# Tuning an antibody against a Rhizobium DUF6894 protein

The binder, an antibody Fv, covered an acidic face of the DUF6894 domain-containing protein from Rhizobium sp. BG4. That surface comprised a long loop, one side of a helix and the hydrophobic strand residues beside them. Nothing was assayed, so every structure and binding effect here is a model's prediction.

Target sequence: MRYFFNVKSEAFDEIDKEGSDFPDVAAAHQEAVRSAREMVAELVLNDDRIDGMRYEIADEANEVVATVWFRDVLKLD

Starting design: VH: EVKLVESGGGLVAPGGSLKLSCAASGFTFSDYAMSWVRQTPEKRLEWVAYISKSGSYTYYPDTVKGRFTISRDNAKNTLYLQMSSLKSEDTAIYYCIRNLLGDYYWGQGTTLTVSS VL: DVLMTQTPLSLPVSLGDQASISCRSSQTLSTPLMKSRFEWYLQKPGQSPKLLIYRASNRASGVPDRFSGSGSGTDFTLKISRVEAEDLGVYYCFQGLGAYLTFGGGTKLEIK

Predicted structure:
């Protein structure tokens, strides 16, 4: 199934026009978590805020089927 | 067809100021974040400013922070770059950019020369 | 900040040769979603930079199939299988991350 991985925040949106194929939403969710960790690493190096940033995973009907908050991919106390 | 047309470049003395404009057409301007990127005489490309689609958020690299101000007028479909305290290293072609992954759209550029 | 290191800075070729340009990013682009941020641009003389490859390996509209992009992690490569005169110019690797646009230093493809 095709899923679209849009980055949302107060400051910017990054729209995924092409999408990527995954067997189900759970697999798409795992991909978004891995990607968010890579993004957070660079954002931290830039001294940027991450607390409002998220992936909104949409299906082909443009319905949001999962949300991955960037703050939630960090392992904190 | 998407068009971005920069204007306002010219010759300015060090310490001077200049405001660049970018007229946008062929797309819904208020749906896109916009950027300015400059190309130095050595052909290096350097990002210099970003503005969110609403205009509420702006970002700059340390090299221009405090000297450059990006702004937009969504009613006029126009992007601006106000530059002050200009230095010789600011000499470049300045490109207006419509931000979209896999479809960043570049204008034709306008030239700023900072020379005594 | 992301740093992108392009090699070589100048690439003299004969027409018909294969050409290869490398770009190393300080940001790891391991996942398909992160590779989607990596692009190649060509600037021909007198023009603005134009998109050549997006999502690390997809040719932009109108780009001949002699161009191919590949790579993952930190290392990306652009190949031209048979250089033609219209391919001459400066090639840039690029990465976009939110507000931050980062470019490699450029590779000038020129006739030897």
């Amino acid at each position: 199934m095709r899923y679209f991985f849009n980055v949302k925040s107060e400051a910017f949106d990054e729209i995924d026009k092409e999408g990527s194929d995954f067997p189900d939403v759970a697999a798409a969710h795992q991909e978004a978590v891995r990607s968010a960790r890579e993004m957070v690493a660079e954002l931290v190096l830039n001294d940027d805020r991450i607390d409002g940033m998220r992936y909104e995973i949409a299906d082909e009907a443009n319905e949001v089927v999962a949300t991955v908050w960037f703050r939630d991919v960090l392992k904190l106390d | 067809e998407v068009k971005l047309v920069e204007s306002g470049g010219g010759l300015v003395a060090p310490g001077g100021s200049l405001k660049l404009s970018c007229a946008a057409s062929g797309f819904t301007f208020s749906d896109y974040a916009m950027s300015w990127v400059r190309q130095t005489p050595e052909k290096r490309l350097e990002w210099v400013a970003y503005i969110s689609k609403s205009g509420s958020y702006t970002y700059y690299p340390d090299t221009v922070k405090g000297r450059f101000t990006i702004s937009r007028d969504n009613a006029k479909n126009t992007l601006y770059l106000q530059m002050s305290s200009l230095k010789s290293e600011d000499t470049a072609i300045y490109y207006c950019i419509r931000n979209l992954l896999g479809d960043y759209y570049w204008g034709q550029g306008t030239t700023l020369t900072v020379s005594s | 900040d992301v740093l992108m290191t392009q090699t070589p800075l100048s690439l003299p070729v004969s027409l018909g040769d294969q050409a290869s340009i490398s770009c190393r990013s300080s940001q790891t682009l391991s996942t398909p979603l992160m590779k989607s941020r990596f692009e190649w641009y060509l600037q021909k003389p007198g023009q603005s930079p134009k998109l050549l490859i997006y999502r690390a390996s997809n040719r932009a509209s109108g780009v001949p199939d002699r161009f191919s992009g590949s790579g993952s992690g930190t290392d990306f490569t652009l190949k031209i299988s048979r250089v033609e005169a219209e391919d001459l110019g400066v090639y840039y690797c690029f990465q976009g991350l939110g507000a931050y646009l980062t470019f490699g230093g450029g590779t000038k493809l020129e006739i030897k």

Numbering is sequential along each chain, not by an antibody scheme. Binder residues are marked HC (heavy chain) or LC (light chain), and unmarked residues are the target's. Each step was compared with the parent, the best design up to then.

## The long target loop

Step 1 was LC Arg37Met. The arginine had formed a salt bridge with Glu14 and rested against Met39. The variant was predicted to bind worse, and the model could not place it reliably. Methionine keeps a long, flexible chain but has no charge, so losing the Glu14 pairing was the likely cause.

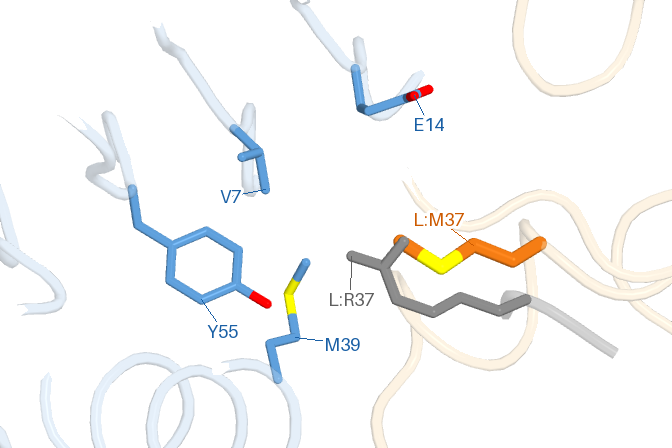
LC Arg37Met near Val7, Glu14, Met39 and Tyr55, with the old side chain gray, the new one orange and target residues blue. The close-ups each come from a single predicted structure, whose polar contacts are dashed; only those that persist from model to model count as bonds in the text.

Step 2 was HC Ser52Thr + HC Leu100Ala. The serine had grazed Ala11, and the leucine had leaned on Lys17. Predicted engagement fell sharply. With no trustworthy pose, crowding from the added branch and lost packing from the shortened leucine both remained guesses.

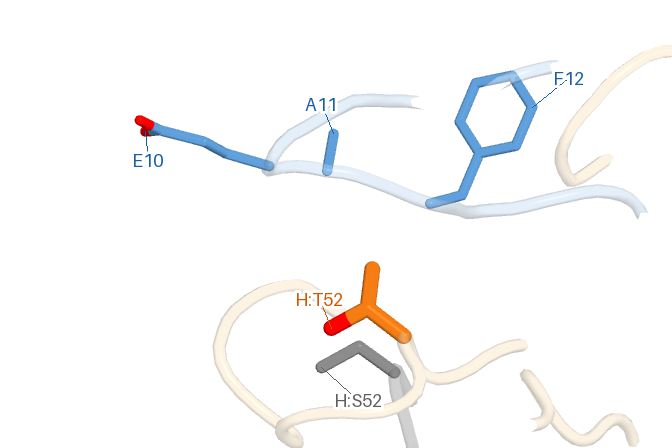
HC Ser52Thr beside Glu10, Ala11 and Phe12.

## CDR-L3 and the end of the helix

Step 3 was LC Tyr54Lys + LC Leu97Phe. The tyrosine had brushed Glu18, while the leucine lay against Met39 and Glu42. Modelled recognition was better, and the pair became the parent. The phenylalanine additionally reached Leu43, and the lysine made no lasting contact. Extra hydrophobic burial or a more favorable overall charge could have helped.

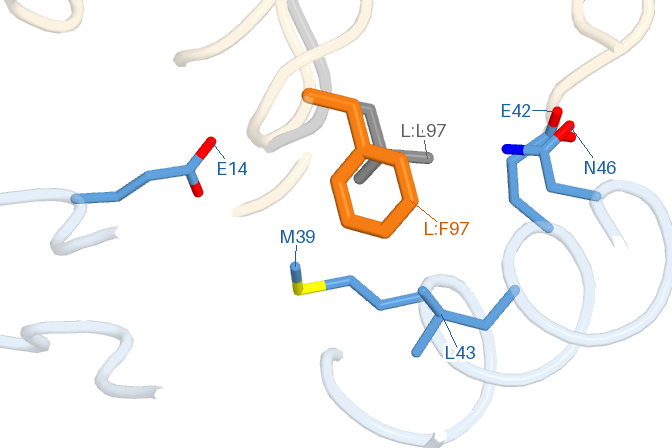
LC Leu97Phe among Glu14, Met39, Glu42, Leu43 and Asn46.

Step 4 was LC Phe97Leu + LC Tyr100Arg, giving up the ring against Met39, Glu42 and Leu43 and a tyrosine hydrogen-bonded to Asp48. The computed verdict was favorable, and both changes were carried forward. The leucine touched only Glu42, but the arginine lay along Asn46 and formed a salt bridge with Asp48. That charge pairing may have helped, though it was not isolated. LC Arg37 also gained a hydrogen bond to Tyr55.

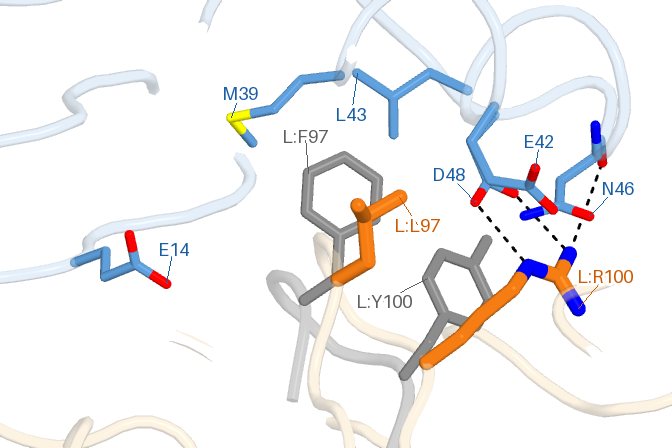
LC Phe97Leu + LC Tyr100Arg with Met39, Glu42, Leu43, Asn46 and Asp48.

Step 5 was LC Ala99Pro + LC Arg100Phe. The alanine had just reached Phe12, and the arginine had held Asn46 and Asp48. Predicted binding strength seemed lower than the parent's. Proline settled against Phe12, but phenylalanine found no stable partner, and HC Tyr50 lost its hydrogen bond to the Ala11 backbone. A ring with no donor was probably a poor match for aspartate.

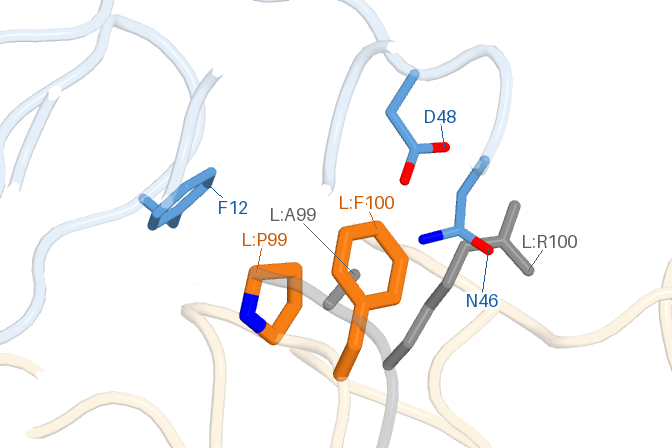
LC Ala99Pro + LC Arg100Phe near Phe12, Asn46 and Asp48.

## CDR-L1 and the flanking contacts

Step 6 was HC Tyr57Gly + LC Leu33Ile. The tyrosine had covered Glu10 and Ala11, and the leucine had nestled among Phe5, Glu31, Ser35 and Tyr55. The variant was predicted to bind about equally, and the parent stayed. Isoleucine kept those neighbors, without the backbone hydrogen bond to Glu31, while glycine only skimmed Ala11. New hydrogen bonds, including one from HC Ser56 to the Glu10 backbone, may have compensated.

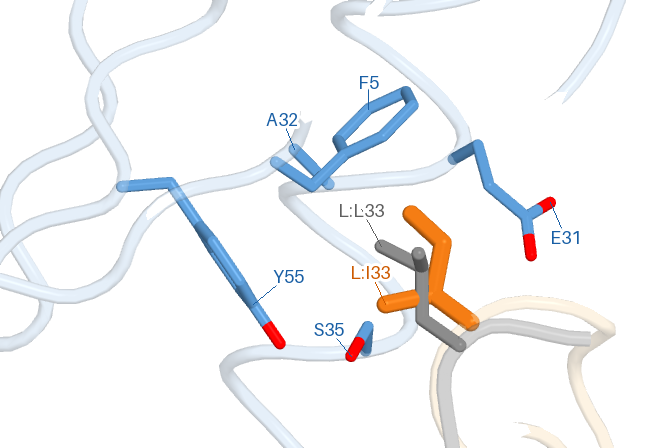
LC Leu33Ile among Phe5, Glu31, Ala32, Ser35 and Tyr55.

Step 7 was LC Arg100Leu alone, replacing the partner of Asn46 and Asp48. Computed engagement was greatly reduced. Leucine made no persistent contact, and LC Val2 lost its backbone hydrogen bond to Glu42. This single change suggested that the site needed a polar tip able to reach Asp48.

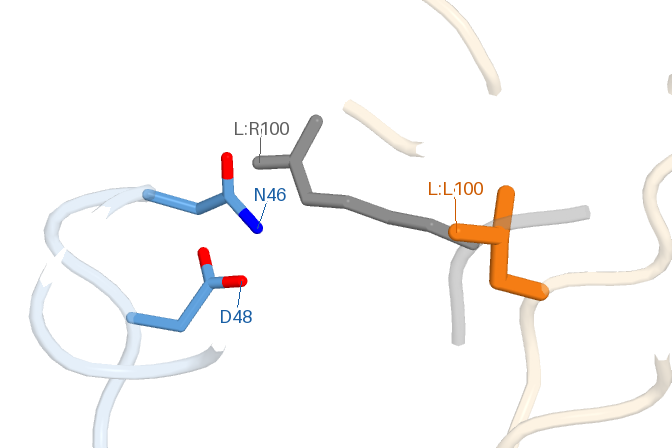
LC Arg100Leu beside Asn46 and Asp48.

Step 8 was LC Pro32Asp + LC Leu33Tyr. The proline had rested on Glu31, next to the leucine's pocket at Phe5 and Tyr55. Modelled recognition was poorer. The aspartate made a backbone hydrogen bond to Glu31 but brought like charges together. The tyrosine stretched to Val7 and Asp16, while LC Arg37 lost its bond to Tyr55. Repulsion, bulk or both may have been responsible.

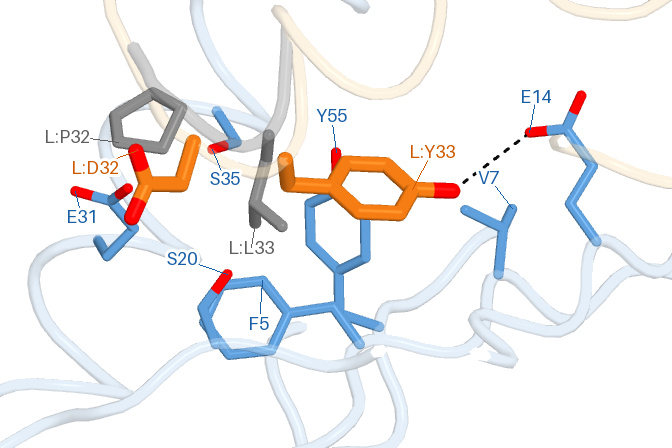
LC Pro32Asp + LC Leu33Tyr near Phe5, Val7, Glu31, Ser35 and Tyr55.

Step 9 was LC Leu33Tyr + LC Arg37Val, replacing that same leucine and the arginine touching Glu14, Met39 and Tyr55. The predicted verdict was strongly unfavorable. Tyrosine met Phe5, Val7, Met39 and Tyr55, but valine held nothing consistently. Aromatic packing apparently could not replace the salt bridge.

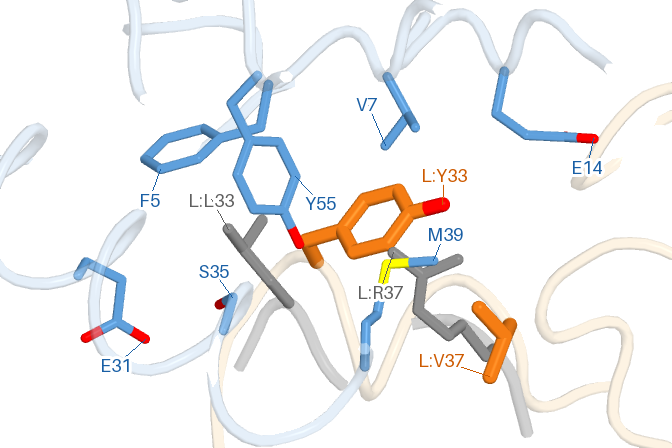
LC Leu33Tyr + LC Arg37Val with Phe5, Val7, Glu14, Met39 and Tyr55.

Step 10 was LC Arg37Gln + LC Lys54Arg + LC Arg100Gly. In the parent model, the old residues had formed salt bridges with Glu14, Glu18 and Asp48, respectively. Predicted binding seemed far weaker, and no dependable pose emerged. Removing both arginines, each already sensitive alone, was a likelier cause than the conservative lysine swap.

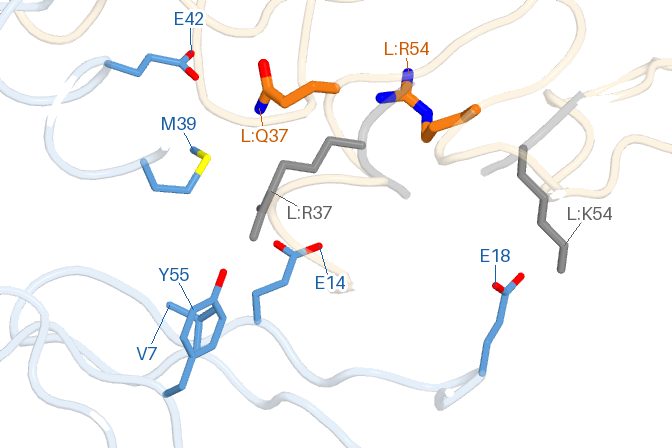
LC Arg37Gln + LC Lys54Arg near Glu14, Glu18, Met39 and Tyr55.

## CDR-H3 and the surface around Lys17

Step 11 was HC Leu100Tyr + HC Leu101Tyr. The leucines had lain against Lys17 and Glu14, respectively. The variant was expected to bind worse. Both rings kept those partners and added Ile15, while LC Arg37 let go of Tyr55. The contacts did not clearly explain the decline.

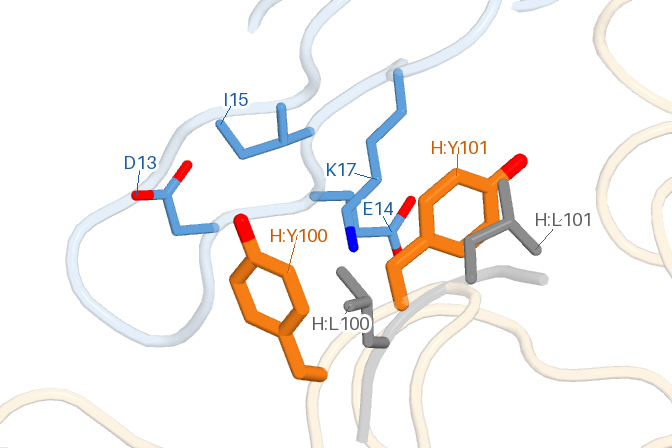
HC Leu100Tyr + HC Leu101Tyr along Asp13, Glu14, Ile15 and Lys17.

Step 12 was HC Asp103Glu + LC Thr31Val + LC Arg37Gly. The aspartate had been at the fringe of Lys17, the threonine against Arg34, and the arginine paired with Glu14. Modelled engagement was reduced, and the pose shifted. Glutamate formed a salt bridge with Lys17, but valine only grazed the helix and glycine had no lasting partner. The new bridge apparently did not make up for what was lost.

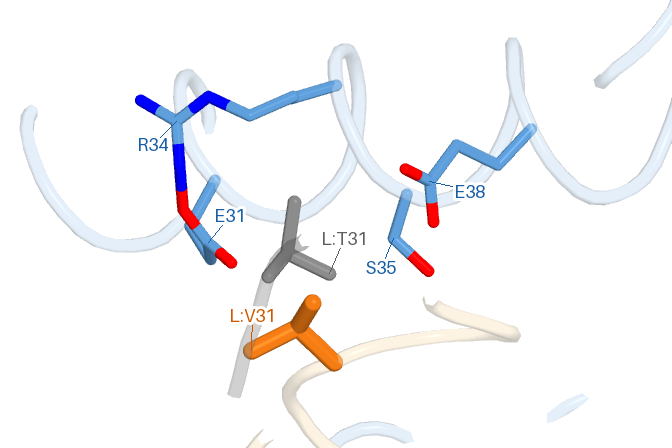
LC Thr31Val beside Glu31, Arg34, Ser35 and Glu38.

## The center and rim of the interface

Step 13 was LC Gly98Leu, at a position that had only brushed Phe12. Predicted recognition was better, and this became the parent. Leucine reached Val7, Phe12, Glu14, Met39 and Met53, likely filling a largely hydrophobic hollow between loop, strands and helix. The gain came even though LC Arg37 lost its Tyr55 hydrogen bond.

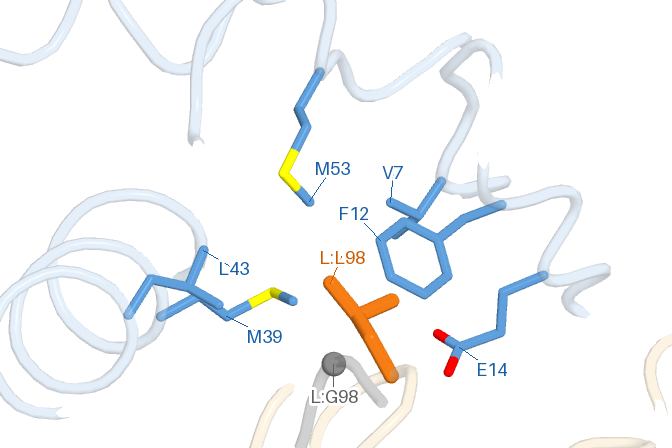
LC Gly98Leu among Val7, Phe12, Glu14, Met39, Leu43 and Met53.

Step 14 was LC Lys54Tyr, reverting a residue that in this parent only skirted Glu18. The computed verdict was neutral, so lysine stayed. Tyrosine's contact was just as faint, suggesting that this position mattered little here.

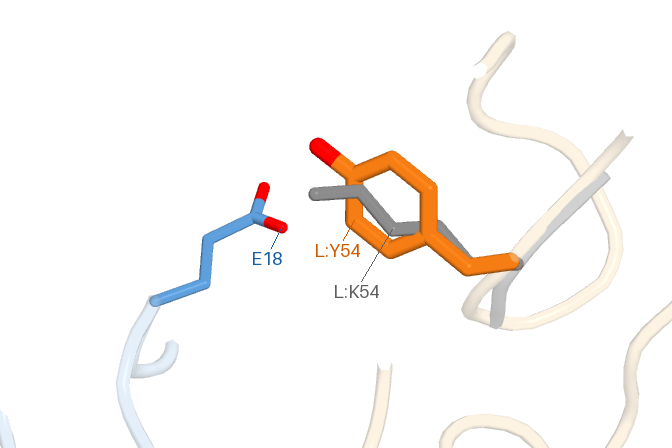
LC Lys54Tyr beside Glu18.

Step 15 was LC Ala99Thr + LC Arg100Phe. The alanine now sat against Phe12, and the arginine still paired with Asp48. Predicted binding strength seemed far lower. Threonine scarcely met Phe12, and heavy-chain packing against Ala11, Phe12 and Asp13 thinned. Phenylalanine touched Asp48 but could not hydrogen-bond to it, which probably contributed.

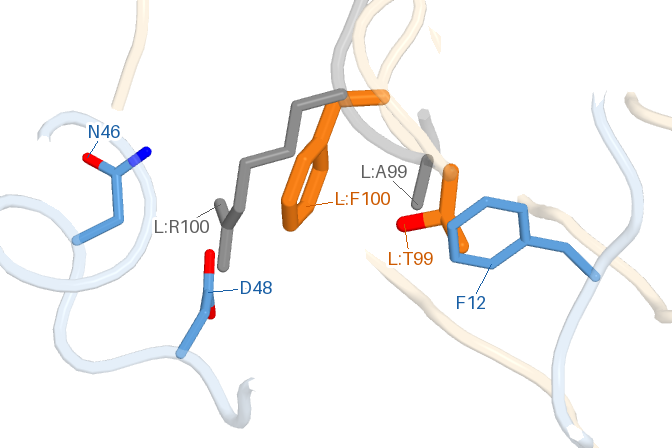
LC Ala99Thr + LC Arg100Phe near Phe12, Asn46 and Asp48.

Step 16 was HC Tyr57Met + HC Asp103Val. The tyrosine had covered Glu10 and Ala11 and hydrogen-bonded to Glu10, while the aspartate had grazed Lys17. The variant was predicted to bind worse. Methionine kept the packing without the hydrogen bond, valine made no stable contact, and LC Arg55 lost a bond to Ser20. Since glycine at HC 57 had been tolerated in step 6, the missing tyrosine was an uncertain explanation.

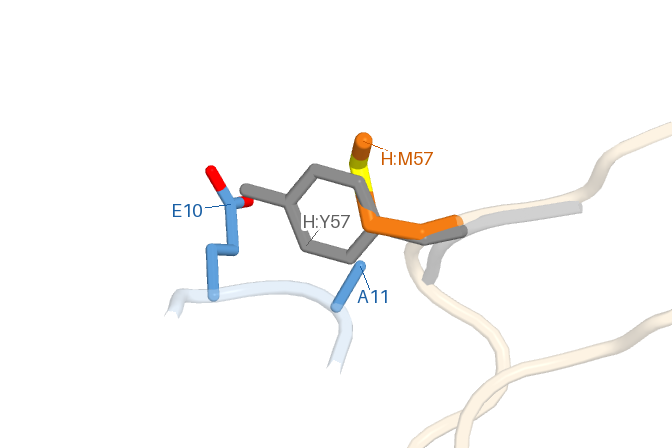
HC Tyr57Met beside Glu10 and Ala11.

Step 17 was HC Tyr59Phe + LC Leu33Ser + LC Arg100Tyr. The old residues had contacted Ala11 and Phe12, the pocket at Phe5 and Tyr55, and Asn46 and Asp48, respectively. Predicted engagement improved, and all were kept. Phenylalanine preserved the packing, and the restored tyrosine hydrogen-bonded to Asp48. Serine stayed against Phe5 and Glu31 and added a hydrogen bond to Tyr55, while LC Thr31 gained one to Ser35. This polar network may have helped, but no change could be credited alone.

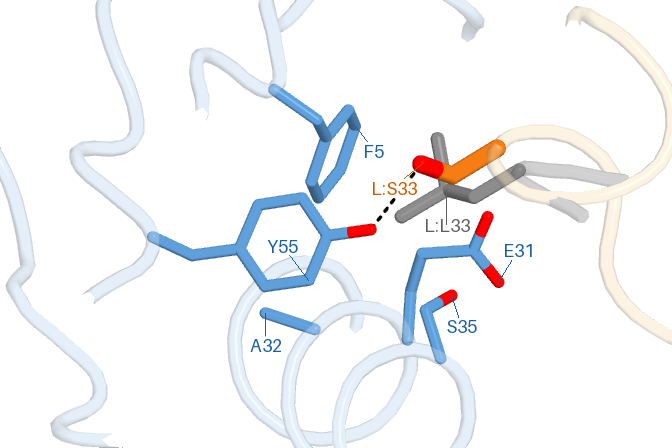
LC Leu33Ser among Phe5, Glu31, Ala32, Ser35 and Tyr55.

## What this target wants

The step 17 design was the best overall, predicted to bind far better than the start, with a confidently modelled interface. Its net changes were HC Tyr59Phe + LC Leu33Ser + LC Tyr54Lys + LC Gly98Leu.

Final design: VH: EVKLVESGGGLVAPGGSLKLSCAASGFTFSDYAMSWVRQTPEKRLEWVAYISKSGSYTFYPDTVKGRFTISRDNAKNTLYLQMSSLKSEDTAIYYCIRNLLGDYYWGQGTTLTVSS VL: DVLMTQTPLSLPVSLGDQASISCRSSQTLSTPSMKSRFEWYLQKPGQSPKLLIKRASNRASGVPDRFSGSGSGTDFTLKISRVEAEDLGVYYCFQGLLAYLTFGGGTKLEIK

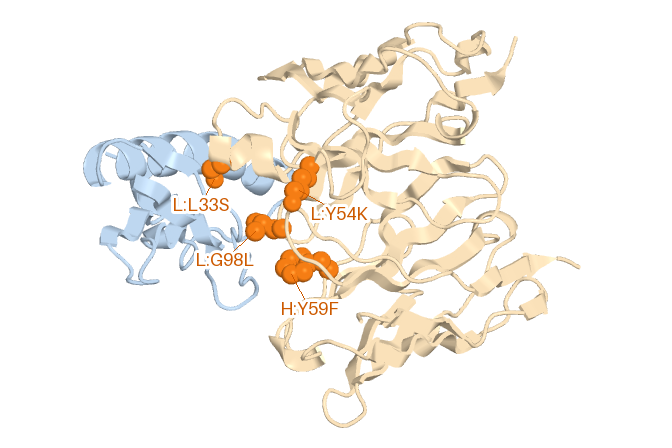
The final complex, with the target pale blue, the binder pale orange and side chains that differ from the start as orange spheres.

The predictions favored leucine at LC 98, filling the hollow around Val7, Phe12, Met39 and Met53, the only gain traced to a single change. They favored arginine at LC 37 against Glu14, since every variant lacking it fared worse. At LC 100 they favored a long hydrogen-bond donor for Asp48, either arginine or tyrosine. Around these, the best design kept LC Arg55 paired with Asp16 and Glu18, HC Lys53 paired with Asp13, and CDR-H2 aromatics over Ala11 and Phe12, although neither of those basic residues was varied.

LC 33 accommodated leucine, isoleucine or serine, and LC 54 either lysine or tyrosine. The predictions argued most clearly against removing the charge at LC 37 or putting a purely hydrophobic residue at LC 100. More tentatively, because these changes came in combinations, they disfavored an acid beside Glu31, tyrosine at LC 33, and replacing LC Ala99 or the CDR-H3 leucines.